Student: The target is a JAB domain-containing protein from Xanthomonadaceae, possibly just one domain of it: MGDPDSCGAYFRLRLGNEEREHFEAAFLDSRNRLIATERLFSGTIDGAQVSPRIVAQRALALNATAVVLAHNHPSGHPEPSSADRAITAHLKDILQILDVRLLDHFVVTADQAVSLAVRGML

The starting design is a 70-residue minibinder: MSEAARRSRSIRILIRKAQRLIEEFRESGNSKDRATIRRRIRVLLDIAKDDEDDEEVREVKKELRAILAQ

A model of the two together, with the target as the first chain:
């Protein structure tokens, strides 16, 4: 899980052809090695549906030091929404309290994975 | 690593973060710093809301709640 292209391809394989929205987190150790990937939420991804507490609890339980987030847009529209950006910023703040780095958030479609970090939205 | 060992480690991390926030609050000298610390306390209490079995966790949560009541 060492670079955005590899990580984007990974999540495209997991999420790119899904018919519903799913929100996943890859939990990483201090050497950025994958501990686990978990599908934490399904359905509309907005601030009301994604529980930052659950993401934080899983990071703590797995002893993760870093997290990469991903969700898909079944519509095929790859651009991060304002809601996507808001939940990302909120999760970054919460994870920082636990000394867990939020490395990136990918918006995934069948055709591509858009990195919020590359877009300067992290 | 067993589940019990992971749970013990998680509890120790939680306690250490709580103690750090308590100390930062006691050392803070202005309302802006204290507001930031209170926000972080609220987040930590929410993360730990189901962790009531450990005596030391209960004690740090009590102190965190006391800070929020000020």
């Amino acid at each position: 899980m060492g670079d955005p292209d590899s990580c984007g391809a990974y999540f495209r394989l997991r999420l790119g052809n899904e018919e519903r929205e799913h929100f996943e987190a890859a939990f990483l150790d201090s050497r950025n090695r994958l501990i686990a990937t978990e599908r934490l939420f399904s359905g509309t991804i907005d601030g009301a549906q994604v529980s930052p507490r659950i993401v934080a609890q899983r990071a703590l339980a797995l002893n993760a030091t870093a997290v990469v987030l991903a969700h898909n847009h079944p519509s095929g529209h790859p651009e991060p929404s304002s809601a996507d950006r808001a939940i990302t910023a909120h999760l970054k703040d919460i994870l920082q309290i636990l000394d867990v780095r939020l490395l990136d958030h990918f918006v995934v479609t069948a055709d591509q994975a858009v990195s919020l970090a590359v877009r300067g939205m992290l | 690593m067993s589940e019990a060992a992971r749970r013990s480690r998680s509890i120790r991390i939680l306690i250490r973060k709580a103690q750090r926030l308590i100390e930062e609050f006691r050392e803070s000298g202005n309302s802006k710093d204290r507001a930031t610390i209170r926000r972080r306390i609220r987040v930590l209490l929410d993360i730990a809301k189901d962790d009531e079995d450990d005596e030391e966790v209960r004690e740090v949560k009590k102190e965190l709640r006391a800070i929020l009541a000020q």

What is the site like?

Tutor: One helical stretch of the target supplies R53, A56, Q57, R58, L60, A61 and L62, and another D93, I94, I97 and L98, with N63 and D99 in loops. Every structure and outcome we discuss is computed rather than measured. Substitutions are always in the binder, and each design is compared with the baseline, the best so far.

Student: The start has no reliable placement, so no contacts to lose. What does R6E+R39Y+D51Y do?

Tutor: It is predicted to be very helpful and becomes the baseline. E6, in the first helix, pairs with target R58 and rests on A61. Y39, in the second, grazes target H90, D93 and I97, while loop residue Y51 meets Q57. Removing a positive charge near R58 may help, but the substitutions share the credit.

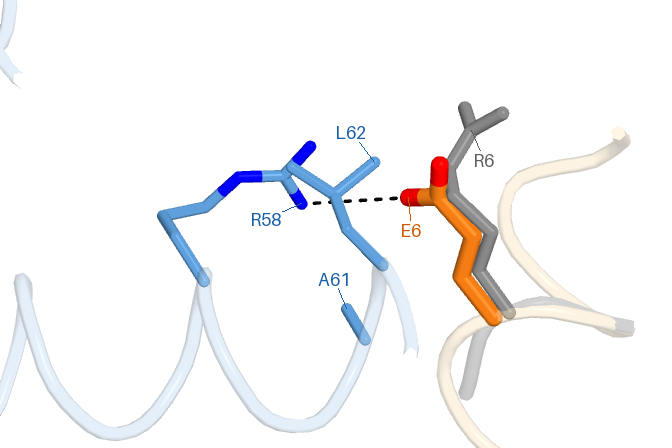
R6E near target R58, A61 and L62, with the old binder laid onto the new pose; in close-ups, old side chains are gray, new ones orange and target residues blue. These views use one predicted model apiece and draw its polar contacts as dashes; the text follows the consensus of the predictions, so the two can differ.

Student: L44 grazes target L98, D50 bonds with R53 and Q57, and Y51 leans on Q57. What about L44F+D50E+Y51L?

Tutor: That is predicted to be very harmful, leaving no dependable pose. Glutamate keeps the charge but may reach too far, though either other substitution could be responsible.

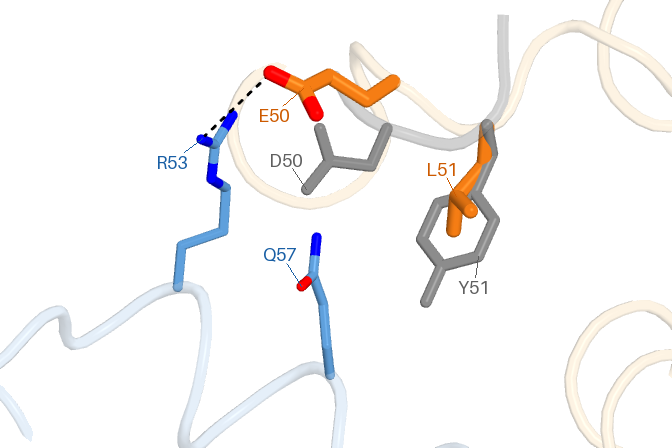
D50E and Y51L beside target R53 and Q57.

Student: And E6Y+V43P+L44M? E6 contacts target R58 and A61, V43 sits against I94 and I97, and L44 brushes L98.

Tutor: The combination is predicted to be severely harmful, and the placement becomes uncertain. Proline lacks the backbone NH a helix needs, making it a suspect, but E6's salt bridge goes too.

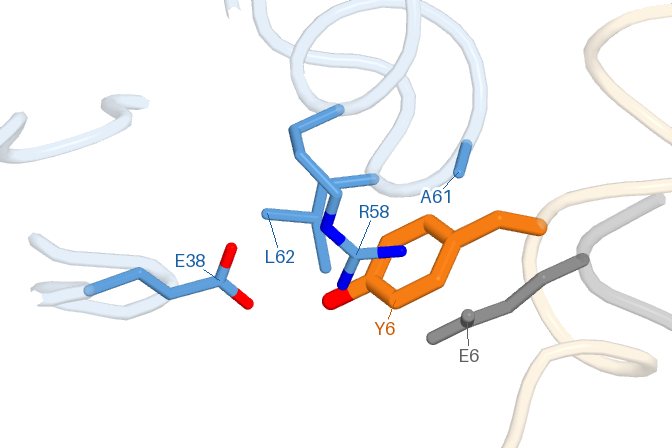
E6Y near target R58, A61 and L62, with the variant laid onto the earlier pose.

Student: I13 touches target L60, L14 has no lasting partner, K17 engages L98 and D99, and Y51 meets Q57. How does I13V+L14M+K17Q+Y51L fare?

Tutor: It is predicted to be very harmful. V13 keeps target L60 and Q17 keeps L98, but the D99 salt bridge and the bond to L98's backbone vanish. M14 and L51 have no stable partners, and binder S10 and D50 lose hydrogen bonds. These polar losses may explain it.

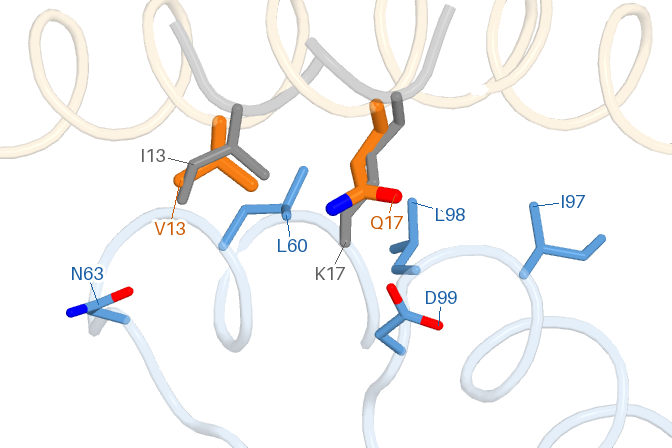
K17Q and I13V near target L60, L98 and D99.

Student: What about E6F alone, at the residue contacting target R58 and A61?

Tutor: By itself it is predicted to be highly harmful, with no trustworthy pose. Either the lost charge pair or the rigid ring could be the cause.

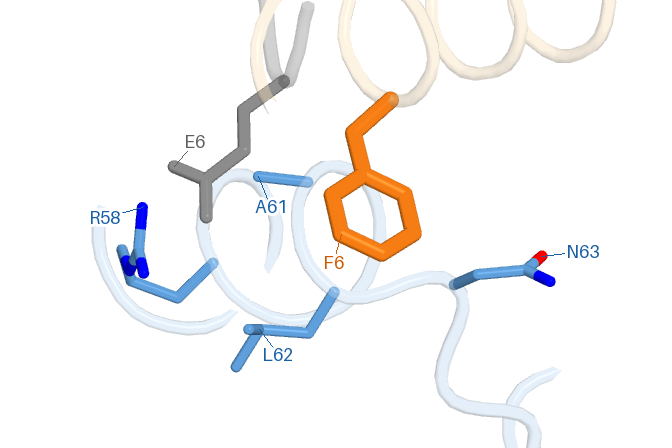
E6F beside target R58, A61 and L62.

Student: S10, in the first helix, hydrogen-bonds to the backbone of target A61. What does S10A do?

Tutor: This substitution is predicted to be very helpful, and we carry it forward. A10 nestles against target L60 and A61. Binder I13 gains N63 and Y39 settles on I97, although E6 leaves A61. Alanine favors helices and has no hydroxyl to bury, which probably outweighs the lost bond.

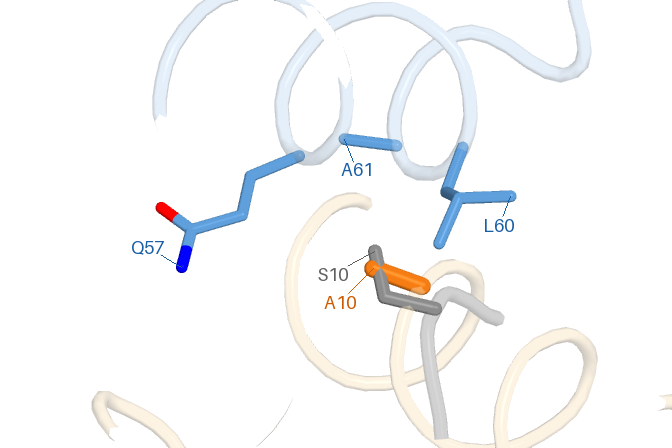
S10A facing target Q57, L60 and A61.

Student: R40 lies against target I97. And R40K?

Tutor: It is predicted to be harmless but brings no gain, so the baseline stays. K40 also touches I97, suggesting that either long carbon stem serves.

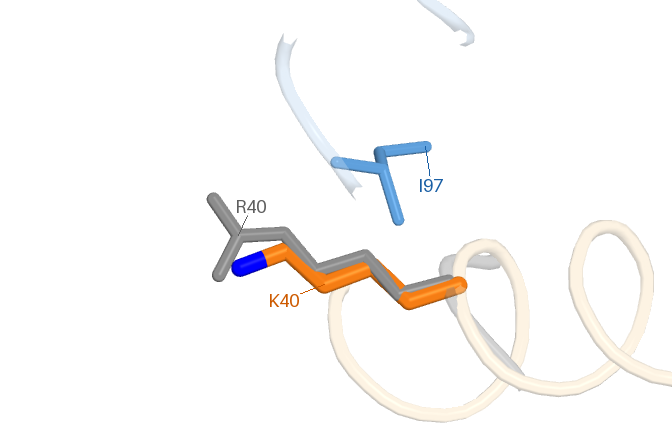
R40K beside target I97.

Student: I13 touches target L60 and N63, Y39 bonds to D93 and covers I97, and D50 engages R53 and Q57. What of I13L+Y39I+D50Q?

Tutor: Together they are predicted to be very harmful, and no convincing pose remains. Isoleucine lacks tyrosine's hydroxyl and glutamine lacks aspartate's charge, so polar anchors on both target helices may be lost.

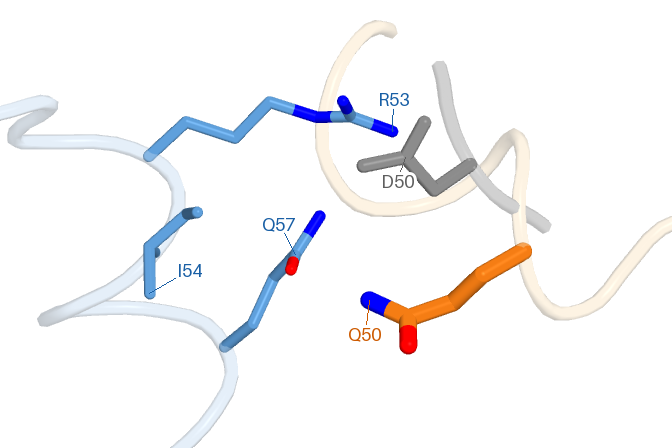
D50Q near target R53, I54 and Q57.

Student: Next is L14F+K17I+V43F+D50S. L14 now touches target L60, K17 engages L98 and D99, V43 meets I94 and I97, and D50 holds R53 and Q57.

Tutor: This design is predicted to be strongly harmful. F43 adds target A56, but F14 only skims L60, I17 keeps just L98 and S50 just Q57. Binder D46 picks up R53, while Y39 loses D93 and I97, and I47 loses A56. The ring at 43 may be crowding its neighbors.

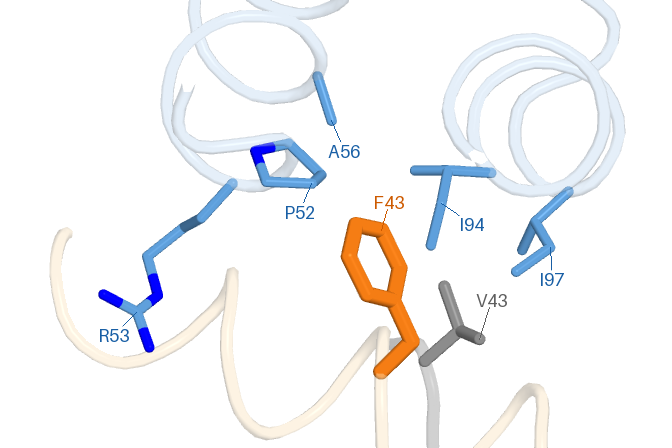
V43F among target A56, I94 and I97.

Student: E6 pairs with target R58, R9 contacts A61's backbone and N63, I13 touches L60 and N63, and R40 meets I97. What about E6L+R9E+I13Q+R40K?

Tutor: Overall it is predicted to be harmless, and the baseline stands. L6 rests on target A61 and L62, E9 on A61, Q13 on L60 and K40 on I97. Binder E3 takes over R58, which may compensate. Position 6 apparently need not be acidic.

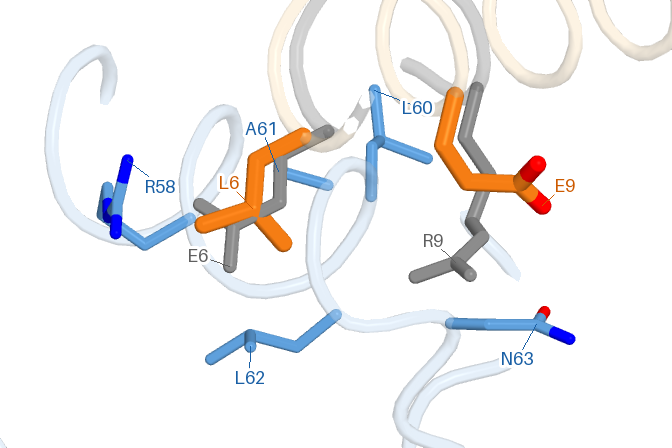
R9E and E6L near target R58, A61, L62 and N63.

Student: L44 and D46 graze target L98 and R53 respectively, D50 holds R53 and Q57, and Y51 touches Q57. And L44M+D46Q+D50E+Y51I?

Tutor: That set is predicted to be very harmful, with no credible placement. Again glutamate at 50 accompanies loss of Y51, so this loop seems sensitive, though neither substitution is isolated.

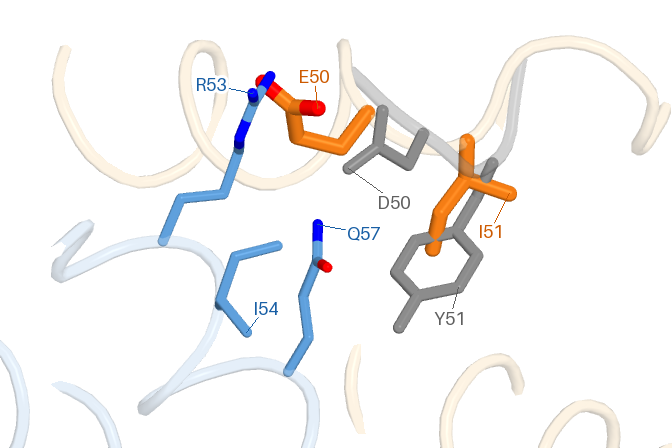
D50E and Y51I near target R53 and Q57, with the variant laid onto the earlier pose.

Student: I47 sits against target A56 and L98, and its backbone bonds to Q57. What does I47V do?

Tutor: The trim is predicted to be harmless, without displacing the baseline. V47 loses target L98 but keeps A56 and the backbone bond, so the extra carbon seems dispensable.

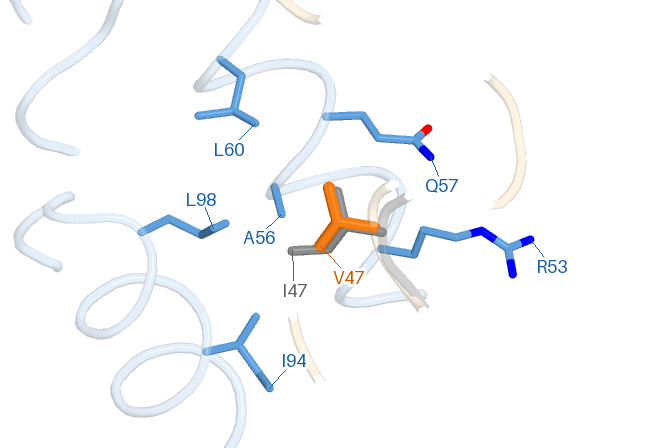
I47V near target A56, Q57 and L98.

Student: And R9N+I13H+L44V+I47V? R9 contacts target A61 and N63, I13 touches L60 and N63, L44 brushes L98, and I47 meets A56, Q57 and L98.

Tutor: This is predicted to be helpful and becomes the baseline. H13 keeps target L60 and hydrogen-bonds to N63, while N9 keeps A61's backbone and N63 and fits against A61. Both valines preserve the old contacts. Binder E6 regains A61, and K17 shifts its backbone bond from L98 to I97. Histidine's new bond is a plausible but unisolated cause.

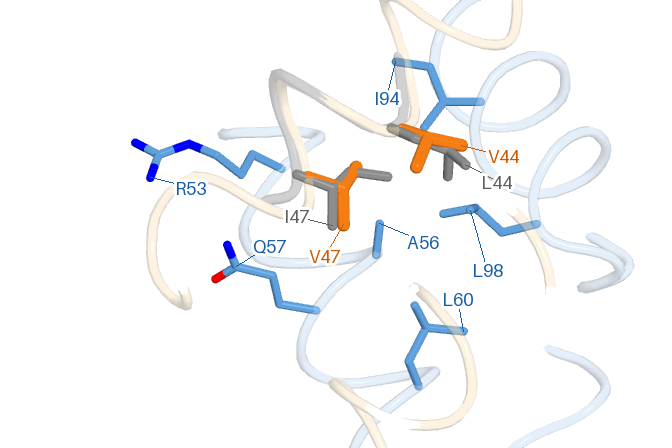
I47V and L44V near target A56, L60, I94 and L98.

Student: H13 contacts target L60 and N63, V44 grazes L98, and D50 engages R53 and Q57. How about H13F+V44L+D50S?

Tutor: It is predicted to be harmful. F13 touches target L60, L98 and D99 but cannot hydrogen-bond to N63. L44 still skims L98, and S50 bonds to R53 and Q57 without a charge. Binder A10 loses A61, and V47 loses A56 and Q57. Extra nonpolar contact seemingly fails to repay those losses.

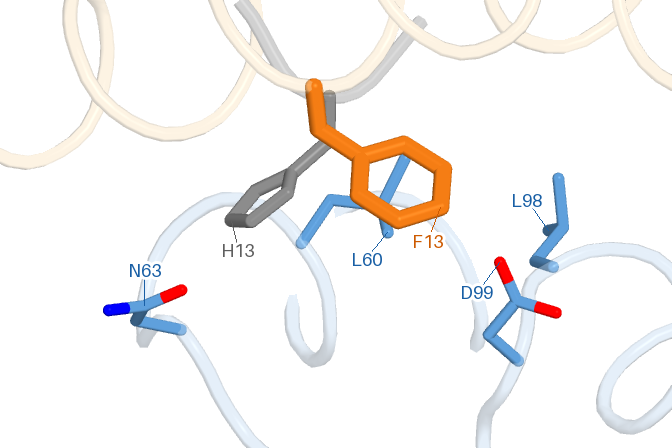
H13F near target L60, N63, L98 and D99.

Student: R40 touches target I97, D46 grazes R53, K49 lies against R53 despite their like charges, and D50 holds R53 and Q57. What of R40A+D46F+K49I+D50R?

Tutor: The design is predicted to be very harmful, and the binder shifts. A40 meets target L98, F46 meets Q57, I49 has no regular partner and R50 approaches R58. New contacts form elsewhere, but binder E6 loses R58 and A61, and N9 its hydrogen bond. Reversing a charge beside target arginines probably contributes.

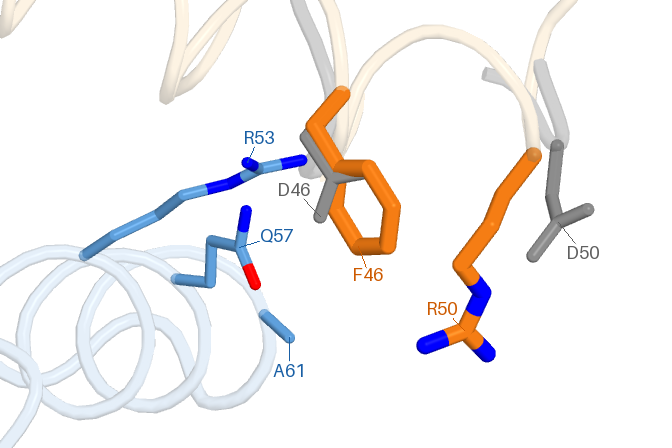
D50R and D46F near target R53 and Q57, with the old binder laid onto the new pose.

Student: M1 brushes target A61 and L62, A10 fits against L60 and A61, and K17 bonds to I97's backbone and D99. And M1L+A10W+K17H?

Tutor: These are predicted to be severely harmful together. L1 touches target L62, W10 keeps L60 and A61, and H17 contacts L98 and D99 without a salt bridge. Binder L14 loses L60, and V47 loses A56 and L98, so tryptophan may be wedging the surfaces apart.

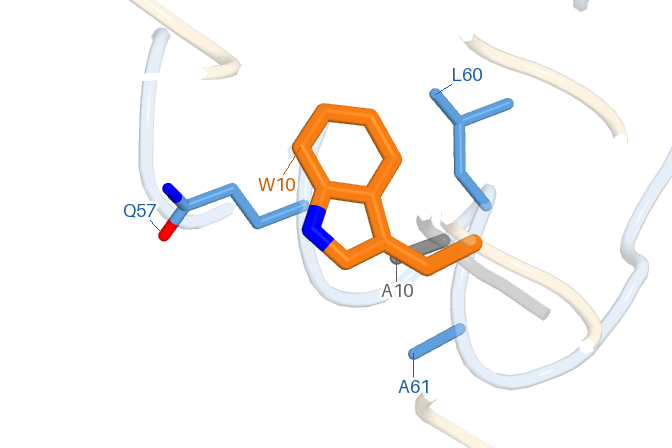
A10W facing target Q57, L60 and A61.

Student: E6 pairs with target R58 and rests on A61. What happens with E6K?

Tutor: The reversal is predicted to be harmless, and the baseline is unchanged. K6 lies near target R58 and touches A61 and L62, while binder E3 again supplies the salt bridge. That backup may explain the tolerance, though E6F, on an earlier baseline, also had E3.

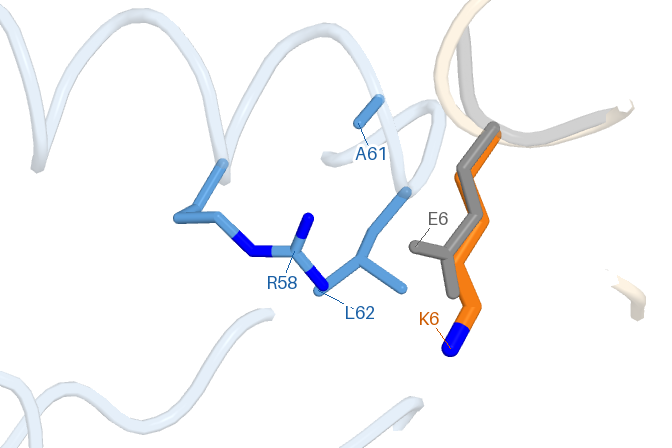
E6K beside target R58, A61 and L62.

Student: What about E6M+A10Y+Y51W? E6 contacts target R58 and A61, A10 meets L60 and A61, and Y51 touches Q57.

Tutor: This one is predicted to be harmful. M6 keeps only target A61, Y10 adds Q57 to alanine's contacts, and W51 finds no consistent partner. Bulk at 10 or the contacts lost at 6 and 51 could be responsible.

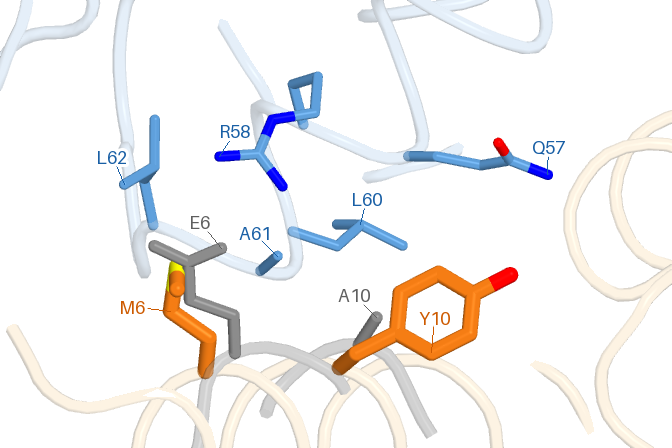
A10Y and E6M near target Q57, R58, L60 and A61.

Student: Which design is best overall?

Tutor: The one combining R6E+R39Y+D51Y, S10A and R9N+I13H+L44V+I47V. It is predicted to be far better than the start, with a confidently modelled interface: MSEAAERSNAIRHLIRKAQRLIEEFRESGNSKDRATIRYRIRVVLDVAKDYEDDEEVREVKKELRAILAQ

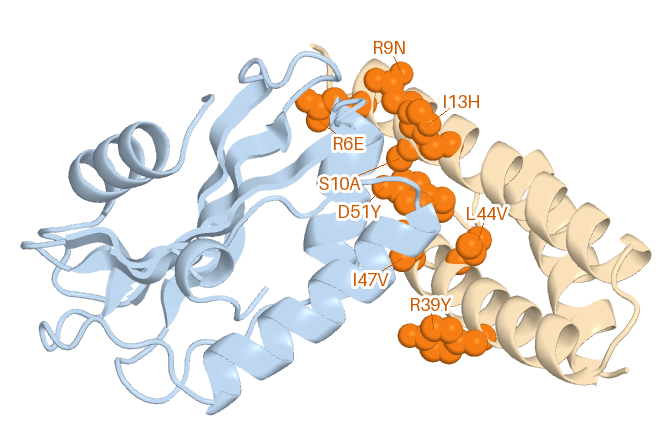
The final complex, with the target pale blue, the binder pale orange and side chains that differ from the start as orange spheres.

Student: So what does this target want?

Tutor: The predictions favor a nonpolar center with polar anchors around it. The clearest evidence is for a small alanine at binder position 10, against target L60 and A61. Binder L14 adds to that center, while V43 and valine or isoleucine at 47 cover target I94, I97, A56 and L98.

Around it, they favor binder N9 and H13 hydrogen-bonding to target A61 and N63, K17 and R20 pairing with D99, Y39 reaching D93, and D50 and Y51 meeting R53 and Q57. These preferences are less certain, resting on modelled contacts and grouped substitutions. Position 40 accepts arginine or lysine, and 6 accepts several flexible side chains, apparently while an acid at 3 or 6 pairs with target R58.

They disfavor aromatic rings at binder position 6 and, more tentatively, bulk at 10 or 43, proline in the second helix, and replacing K17, Y39, D50 or Y51.